Designing a minibinder against an acyl-CoA thioesterase

The target is an acyl-CoA thioesterase from Alphaproteobacteria.

Target sequence: MIETYKGVVHPVLCDVMGHMTTRHYAAAFDDASYHLAHACNLPVDDKNGFVDLELTLKFLAELRTGDIFVIRSAITGIGNSSFGARHKMVNCMNNSVAAVQEATYACFDLVKRKSVPLPDAFRERAESLLISESD

Starting binder sequence: SDYETTITIRFHYLDADGRPAFPADEPDISATADDDPVAEEALREAKDPYAGRDADSMDIEVTRRRLPRPGQ

Backbone model:
Amino acid sequence: MIETYKGVVHPVLCDVMGHMTTRHYAAAFDDASYHLAHACNLPVDDKNGFVDLELTLKFLAELRTGDIFVIRSAITGIGNSSFGARHKMVNCMNNSVAAVQEATYACFDLVKRKSVPLPDAFRERAESLLISESD
Amino acid sequence: SDYETTITIRFHYLDADGRPAFPADEPDISATADDDPVAEEALREAKDPYAGRDADSMDIEVTRRRLPRPGQ
């Protein structure tokens, strides 16, 4: 796994109880997906990129104001135009897993509205980050 | 917390002809947990980050599972 995000639970990210809200977990995982794609040499610009097909977010523990967290990511599967990832959000204050996201993405031409094959450069790098689906 | 919350989001894309761009894409629209205000808030939170995305529609399922006691 590689580190794809590092964040701080600022008070503005929290509800009145001082816990980071779901939308900010989702935003951090979204940022992690772009870092993972970049690490795998997947170009993202106004013509090229990837789209979300399915995201499953499991919330295991709360993050509180002032907590430091990281996301670590790996590839879980490589298809023709799609790939899977696992993102683990870890609370650095206690090393607990705060949340896990399982994700499926696809290379998609946004102008033509069609899937495109994963580039060979992506496949080579993604294979080096490929892990088992099991914990 | 006494609960584990899981949110599943499926994104749907239409091609130029208005057909599903991903043929294996068969959405299953799930309602929020009835009368569970925590599940309703989680649903609202989940929709907000993905508003204005390139997807043509989204299906969102929120599930809450009570965790075993004590400490298991």
């Amino acid at each position: 796994m590689i580190e794809t995000y590092k964040g701080v639970v600022h008070p503005v990210l929290c509800d009145v109880m001082g816990h980071m809200t779901t939308r900010h977990y989702a935003a951090a995982f979204d940022d992690a997906s772009y870092h993972l794609a970049h690490a795998c040499n997947l170009p993202v610009d106004d013509k090229n990129g990837f789209v979300d097909l399915e995201l499953t977010l499991k919330f295991l523990a709360e993050l509180r104001t002032g907590d430091i967290f990281v996301i670590r990511s790996a590839i879980t599967g490589i298809g023709n135009s799609s790939f899977g990832a696992r993102h683990k959000m870890v609370n650095c204050m206690n090393n607990s897993v705060a949340a896990v996201q399982e994700a499926t993405y696809a290379c998609f031409d946004l102008v033509k509205r069609k899937s495109v094959p994963l580039p060979d450069a992506f496949r080579e790098r993604a294979e080096s980050l490929l892990i088992s689906e099991s914990d | 917390s006494d609960y584990e919350t899981t949110i599943t989001i499926r994104f749907h894309y239409l091609d130029a002809d208005g057909r599903p761009a991903f043929p294996a894409d068969e959405p299953d629209i799930s309602a929020t947990a009835d009368d569970d205000p925590v599940a309703e808030e989680a649903l609202r939170e989940a929709k907000d980050p993905y508003a204005g995305r390139d997807a043509d529609s989204m299906d969102i399922e929120v599930t809450r599972r009570r965790l075993p006691r004590p400490g298991q």

None of these binders has been made or tested, so all structures and outcomes are predictions.

1. What does I7Y do to the binder's first strand? Ile7 pairs backbone to backbone with target Leu57 and rests against target Phe59. The variant ranks far lower than the starting design, which remains the running best. The binder can no longer be placed reliably on the target, perhaps because tyrosine is too bulky to fit beside Phe59.

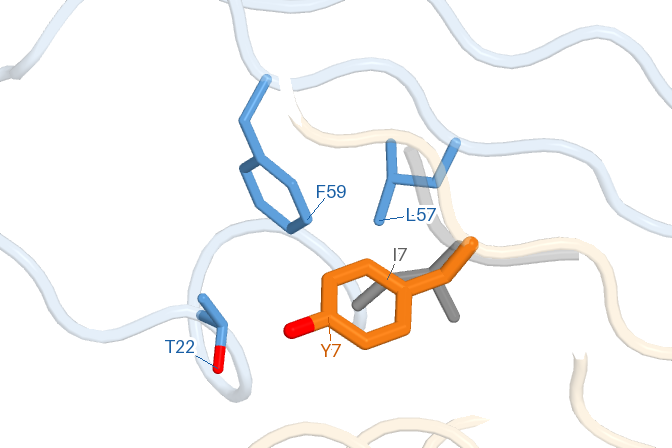
I7Y with target Thr22, Leu57 and Phe59, showing the old side chain in gray, the new one in orange and target residues in blue. Here and below, any dashes link polar atoms that lie close in one sampled model; some don't hold up in repeat predictions, and the text doesn't count them.

2. How does I9G/F22L fare? Binder Ile9 forms a backbone hydrogen bond with target Leu55, while Phe22 reaches from a binder loop to target Leu53, Ala106, Phe108 and Ser115. This pair ranks worse, and its binding geometry is uncertain. Glycine may loosen the strand, and leucine may cover the mostly nonpolar patch less fully than a ring.

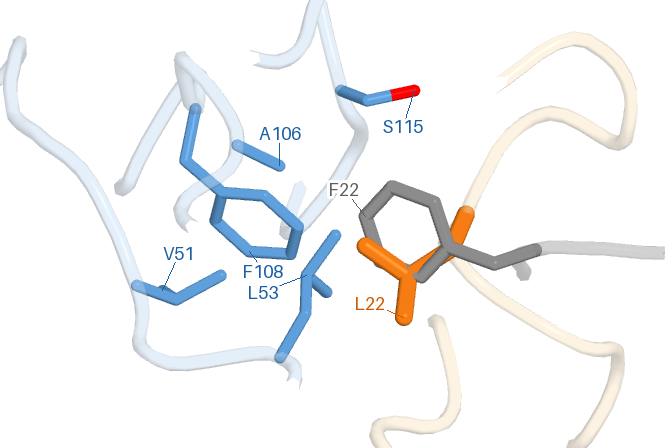
F22L with target Val51, Leu53, Ala106, Phe108 and Ser115.

3. What comes of the larger side chains in F11Y/D15W? Binder Phe11 lies against target Asp52, Leu53 and Leu55 and pairs with the Leu53 backbone, while binder Asp15, in a loop, only grazes target Arg113. The variant is predicted to bind much more weakly. No dependable model of the complex emerges. Burying the tyrosine hydroxyl could be costly, though the tryptophan may share the blame.

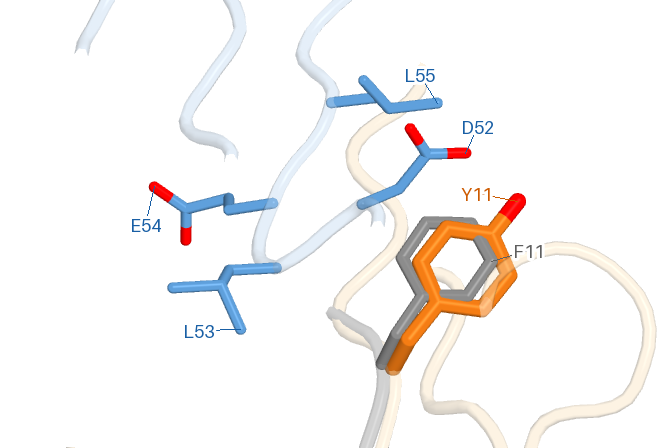
F11Y with target Asp52, Leu53, Glu54 and Leu55.

4. How do the loop substitutions Y13W/D54Q compare? Binder Tyr13 touches target Val51, Leu53 and Phe108 and hydrogen-bonds to the backbone of target Asp52, while binder Asp54 meets target Leu110. The result is inferior by the score. Trp13 keeps only the Val51 contact and the hydrogen bond, Gln54 just brushes target Arg113, and binder Phe22 picks up Val51. Either loop may fit less well.

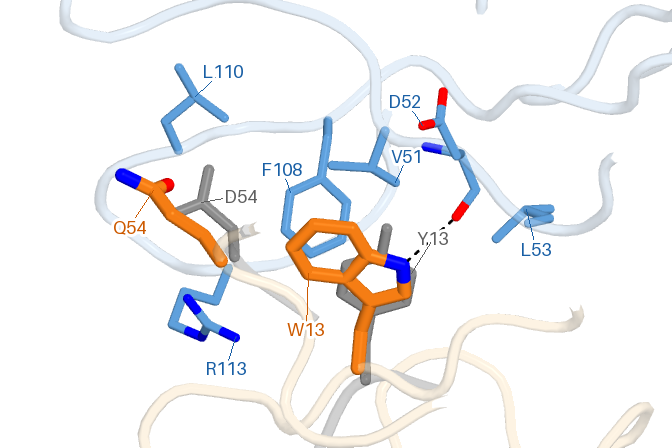
Y13W/D54Q with target Val51, Asp52, Leu53, Phe108, Leu110 and Arg113.

5. What happens with P49H in the binder's helix? Pro49 sits against Arg23 and Ala26 on a target helix. The variant ranks far higher and becomes the running best. His49 contacts target Ala26 and Ala27 and hydrogen-bonds to target Asp30. Elsewhere, binder Glu45 gains a bond to target Thr21 and binder Thr6 meets target Lys58, while binder Thr8 loses its bond to target Thr56. Histidine's longer reach probably helps, and removing proline may also relax the helix.

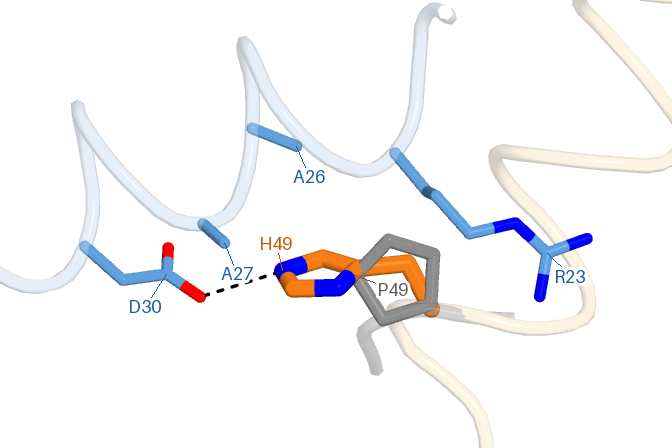
P49H with target Arg23, Ala26, Ala27 and Asp30.

6. Where does I9E/H49N land? Binder Ile9 pairs with the backbone of target Leu55, and binder His49 spans target Ala26, Ala27 and Asp30. It ranks far worse than the running best. Glu9 keeps the backbone bond, but Asn49 merely skims target Arg23. Asparagine seems too small to replace the ring, and a charge near Leu55 may add a penalty.

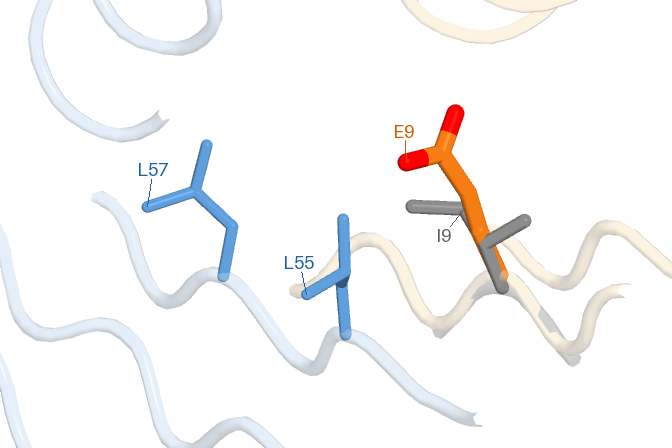
I9E with target Leu55 and Leu57.

7. What if two binder phenylalanines turn polar, as in F11H/F22D? Between them, Phe11 and Phe22 cover target Asp52, Leu53, Leu55, Ala106, Phe108 and Ser115. Predicted binding is much weaker. His11 retains the strand pairing and the Asp52 contact but stops packing against the leucines, and Asp22 finds no lasting partner. The likely cost is the loss of nonpolar burial, which backbone bonds do not replace.

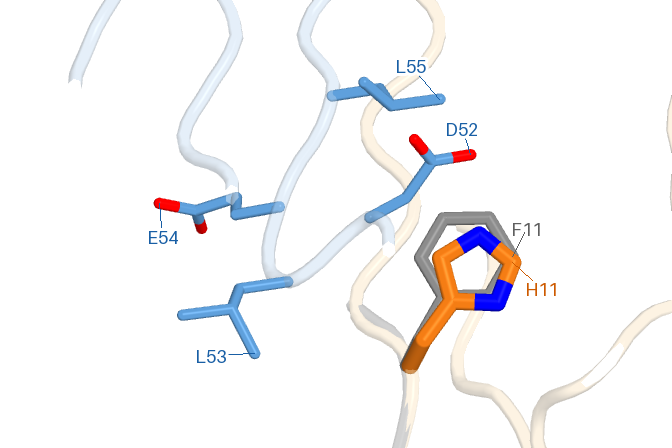
F11H with target Asp52, Leu53, Glu54 and Leu55.

8. What is the effect of H49F/D54L? Binder His49 touches target Ala26 and Ala27 and bonds to target Asp30, while binder Asp54 now bonds through its backbone to target Arg113. The ranking is about the same, so the running best stays. Phe49 lies across target Arg23, Ala26, Ala27 and Asp30, and Leu54 keeps the backbone bond. Broader packing by the ring may make up for histidine's hydrogen bond, unless Leu54 is masking a loss.

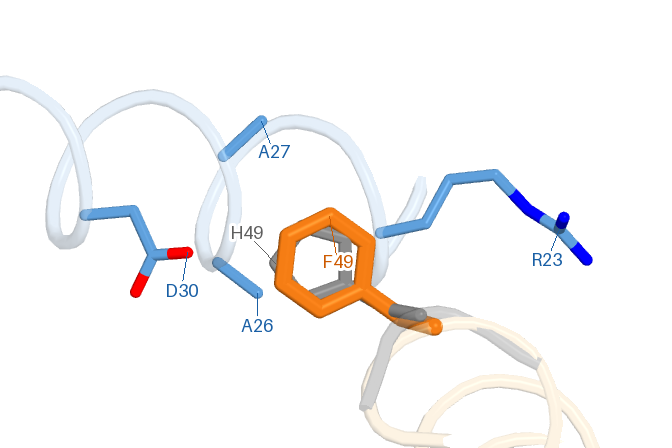
H49F with target Arg23, Ala26, Ala27 and Asp30.

9. How does the binder respond to I7S/Y50M? Its Ile7 pairs with target Leu57 and touches target Phe59, and its helix residue Tyr50 bridges target Ala26 and Leu55. By the score, this variant is far inferior. Its position on the target is too uncertain for contacts to be read. Both substitutions shrink side chains that meet nonpolar target residues, so either could be responsible.

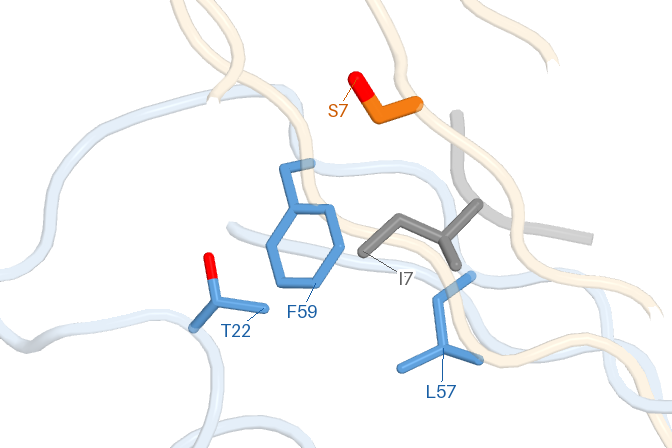
I7S, laid onto the earlier design's pose, with target Thr22, Leu57 and Phe59.

10. What does Y13M/L67E change? Binder Tyr13 contacts target Val51, Asp52, Leu53 and Phe108, with a bond to the Asp52 backbone, whereas binder Leu67 has no regular partner. The variant ranks about level and is set aside. Met13 keeps only Val51, Glu67 stays free, and target Arg113 shifts its bond from binder Leu14 to binder Phe22. The loop appears able to adjust to losing the ring at position 13.

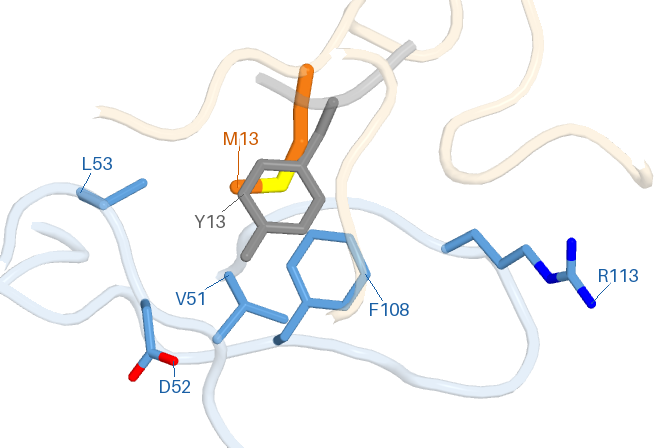
Y13M with target Val51, Asp52, Leu53, Phe108 and Arg113.

11. What follows when E45A/D56S removes two negative charges? Binder Glu45 hydrogen-bonds to target Thr21 and the backbone of Thr22 and Arg23, and forms a salt bridge with that arginine. Binder Asp56 forms another with target Arg113. Predicted binding hardly changes, and neither substitution is kept. Ala45 touches only Thr22, and Ser56 loses contact. Binder Asp54 takes over the Arg113 salt bridge, which may compensate, and exposed polar bonds are often worth little because water competes for them.

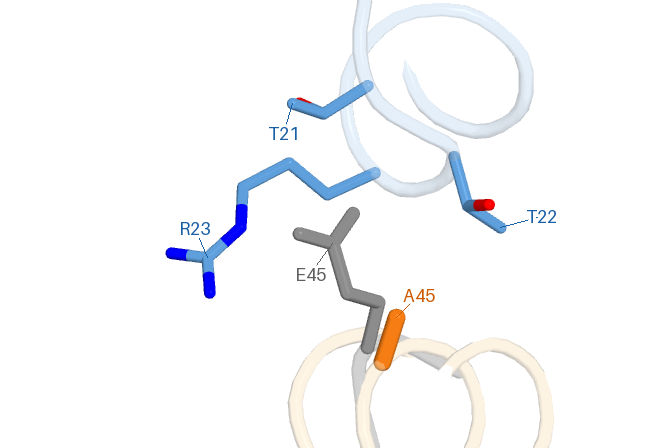
E45A with target Thr21, Thr22 and Arg23.

12. How does I29S/D54L, in the binder's loops, turn out? Ile29 makes no lasting target contact, and Asp54 offers its backbone to target Arg113. The pair ranks better and is the new running best. Ser29 remains free, Leu54 keeps the backbone bond, and binder Arg53 loses its salt bridge to target Asp52. These contacts do not explain the gain, and since D54L brought no net change alongside H49F, it cannot be credited alone.

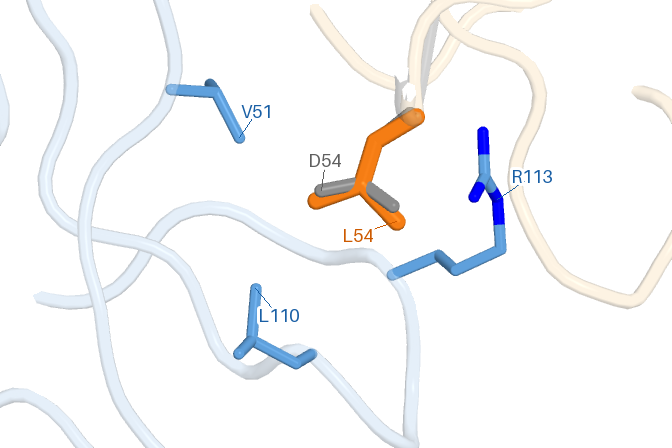
D54L with target Val51, Leu110 and Arg113.

13. What about E45S/D56F? Binder Glu45 still engages target Thr21, Thr22 and Arg23, and binder Asp56 pairs with target Arg113. This variant ranks lower. Ser45 makes only glancing contact with Thr22 and Arg23, and Phe56 finds no stable partner. Unlike in variant 11, the binder has no Asp54 to take over the salt bridge, which may explain the difference.

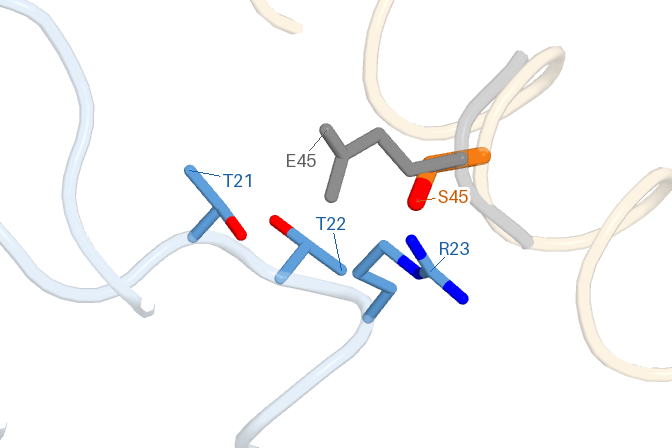
E45S with target Thr21, Thr22 and Arg23.

14. What does E61T do in the binder's third strand? Glu61 has no persistent contact with the target. The ranking is essentially unchanged, and the substitution is not carried forward. Thr61 also stays clear of the target, which probably explains the tolerance.

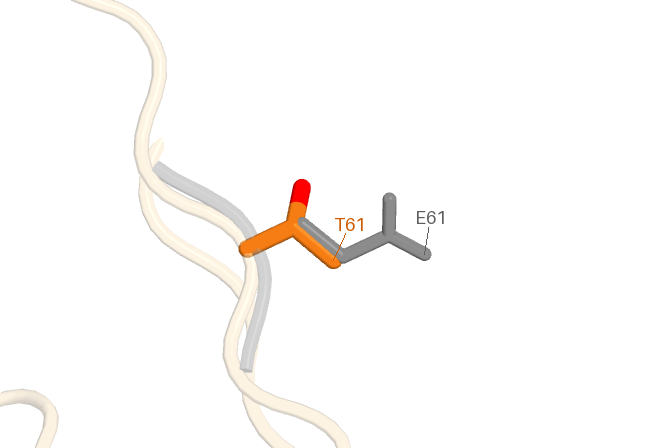
E61T, with no target residue close enough to draw.

15. Where does T5F/L54S rank? Binder Thr5 both pairs with and leans against target Phe59, and binder Leu54 bonds through its backbone to target Arg113. The variant ranks worse. Phe5 makes the same contacts as threonine, while Ser54 trades the Arg113 bond for contact with target Leu110, and binder Arg53 regains target Asp52. The loop rearrangement may be the cost, though the bulkier Phe5 cannot be ruled out.

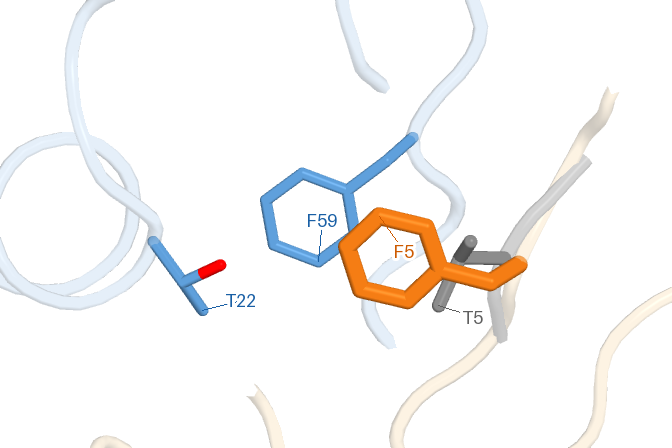
T5F with target Thr22 and Phe59.

16. What does lengthening an acid with D48E do? Asp48, on the binder's helix, rests against target Arg23 and forms a salt bridge with it. Predicted binding is about equal, so Asp48 stays. Glu48 keeps the salt bridge without the packing, suggesting that the flexible arginine accommodates either length.

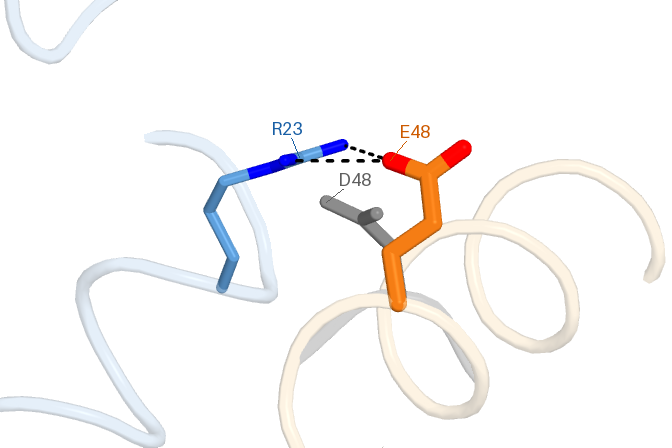
D48E with target Arg23.

17. What happens when Y13D/D15Y swaps two binder loop residues? Tyr13 now touches target Val51 and Asp52 and bonds to the latter's backbone, while Asp15 grazes target Lys112 and Arg113. The swap ranks far lower. Asp13 loses contact, Tyr15 makes a backbone bond to target Ser115, and binder Leu14, Ala21 and Phe22 lose target Arg113, Phe108 and Ala106, respectively. An acid near Val51 and the negative Asp52 may push the loop out of place.

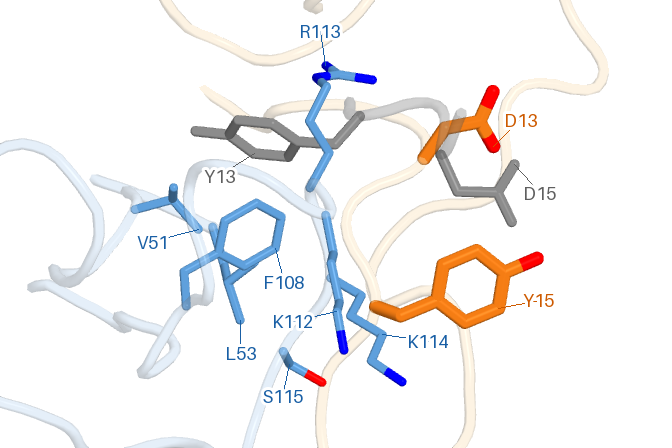
Y13D/D15Y with target residues including Val51, Phe108, Arg113 and Ser115.

18. How does L14A/P27D compare? Binder Leu14 bonds through its backbone to target Arg113, and binder Pro27, also in a loop, has no regular target partner. The variant is predicted to bind more weakly. Ala14 keeps the bond and Asp27 stays free, so the contacts offer no explanation. Losing proline might leave the loop more flexible.

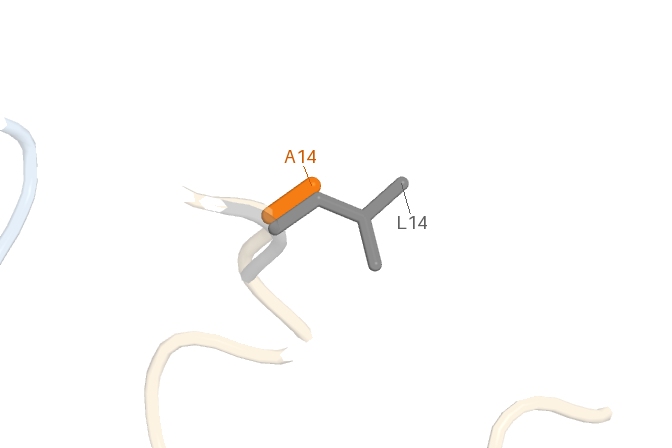
L14A, with no target residue near enough to be shown.

19. What results from D28S/D56N? Binder Asp28 sits in a loop without lasting target contact, and Asp56, on the binder's third strand, forms a salt bridge with target Arg113. The variant is superior by the score and becomes the running best. Ser28 remains free, and Asn56 holds Arg113 with a hydrogen bond. Trimming negative charge from an acidic binder while keeping that link may help, though the two substitutions are not tested separately.

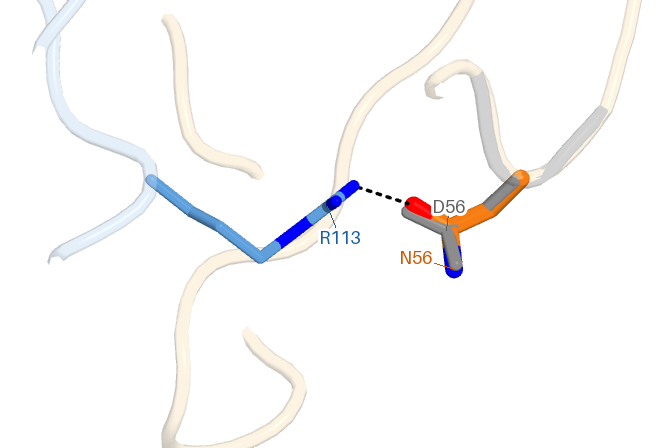
D56N with target Arg113.

The best design overall is variant 19, which carries D28S/I29S/P49H/D54L/D56N and ranks far higher than the start.

Final binder sequence: SDYETTITIRFHYLDADGRPAFPADEPSSSATADDDPVAEEALREAKDHYAGRLANSMDIEVTRRRLPRPGQ

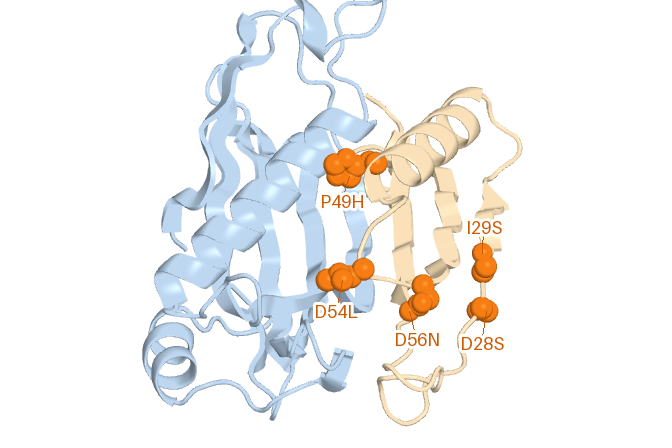
The final complex, with the target in pale blue, the binder in pale orange and side chains that differ from the start as orange spheres.

The predictions favor a binder strand whose positions 5, 7, 9 and 11 pair with the backbones of target Phe59, Leu57, Leu55 and Leu53. They favor isoleucine at binder positions 7 and 9, and phenylalanine at 11 and 22 to cover the target's nonpolar surface around Leu53, Leu55 and Phe108. On the binder's helix, the clearest gain comes from histidine at 49, facing target Ala26, Ala27 and Asp30, with binder Tyr50 beside it. Phenylalanine may also serve at 49. Near target Arg113, the preferred binder has Leu54 and Asn56, each introduced together with a loop serine.

There appears to be room for methionine at binder position 13, alanine at 45, either acid at 48 and threonine at 61. The predictions argue against tyrosine at 7 and proline at 49. On the less certain evidence of paired substitutions, they also disfavor acids at 9, 13 and 22, more polar rings at 11, asparagine at 49, and serine or glycine in place of the strand's isoleucines.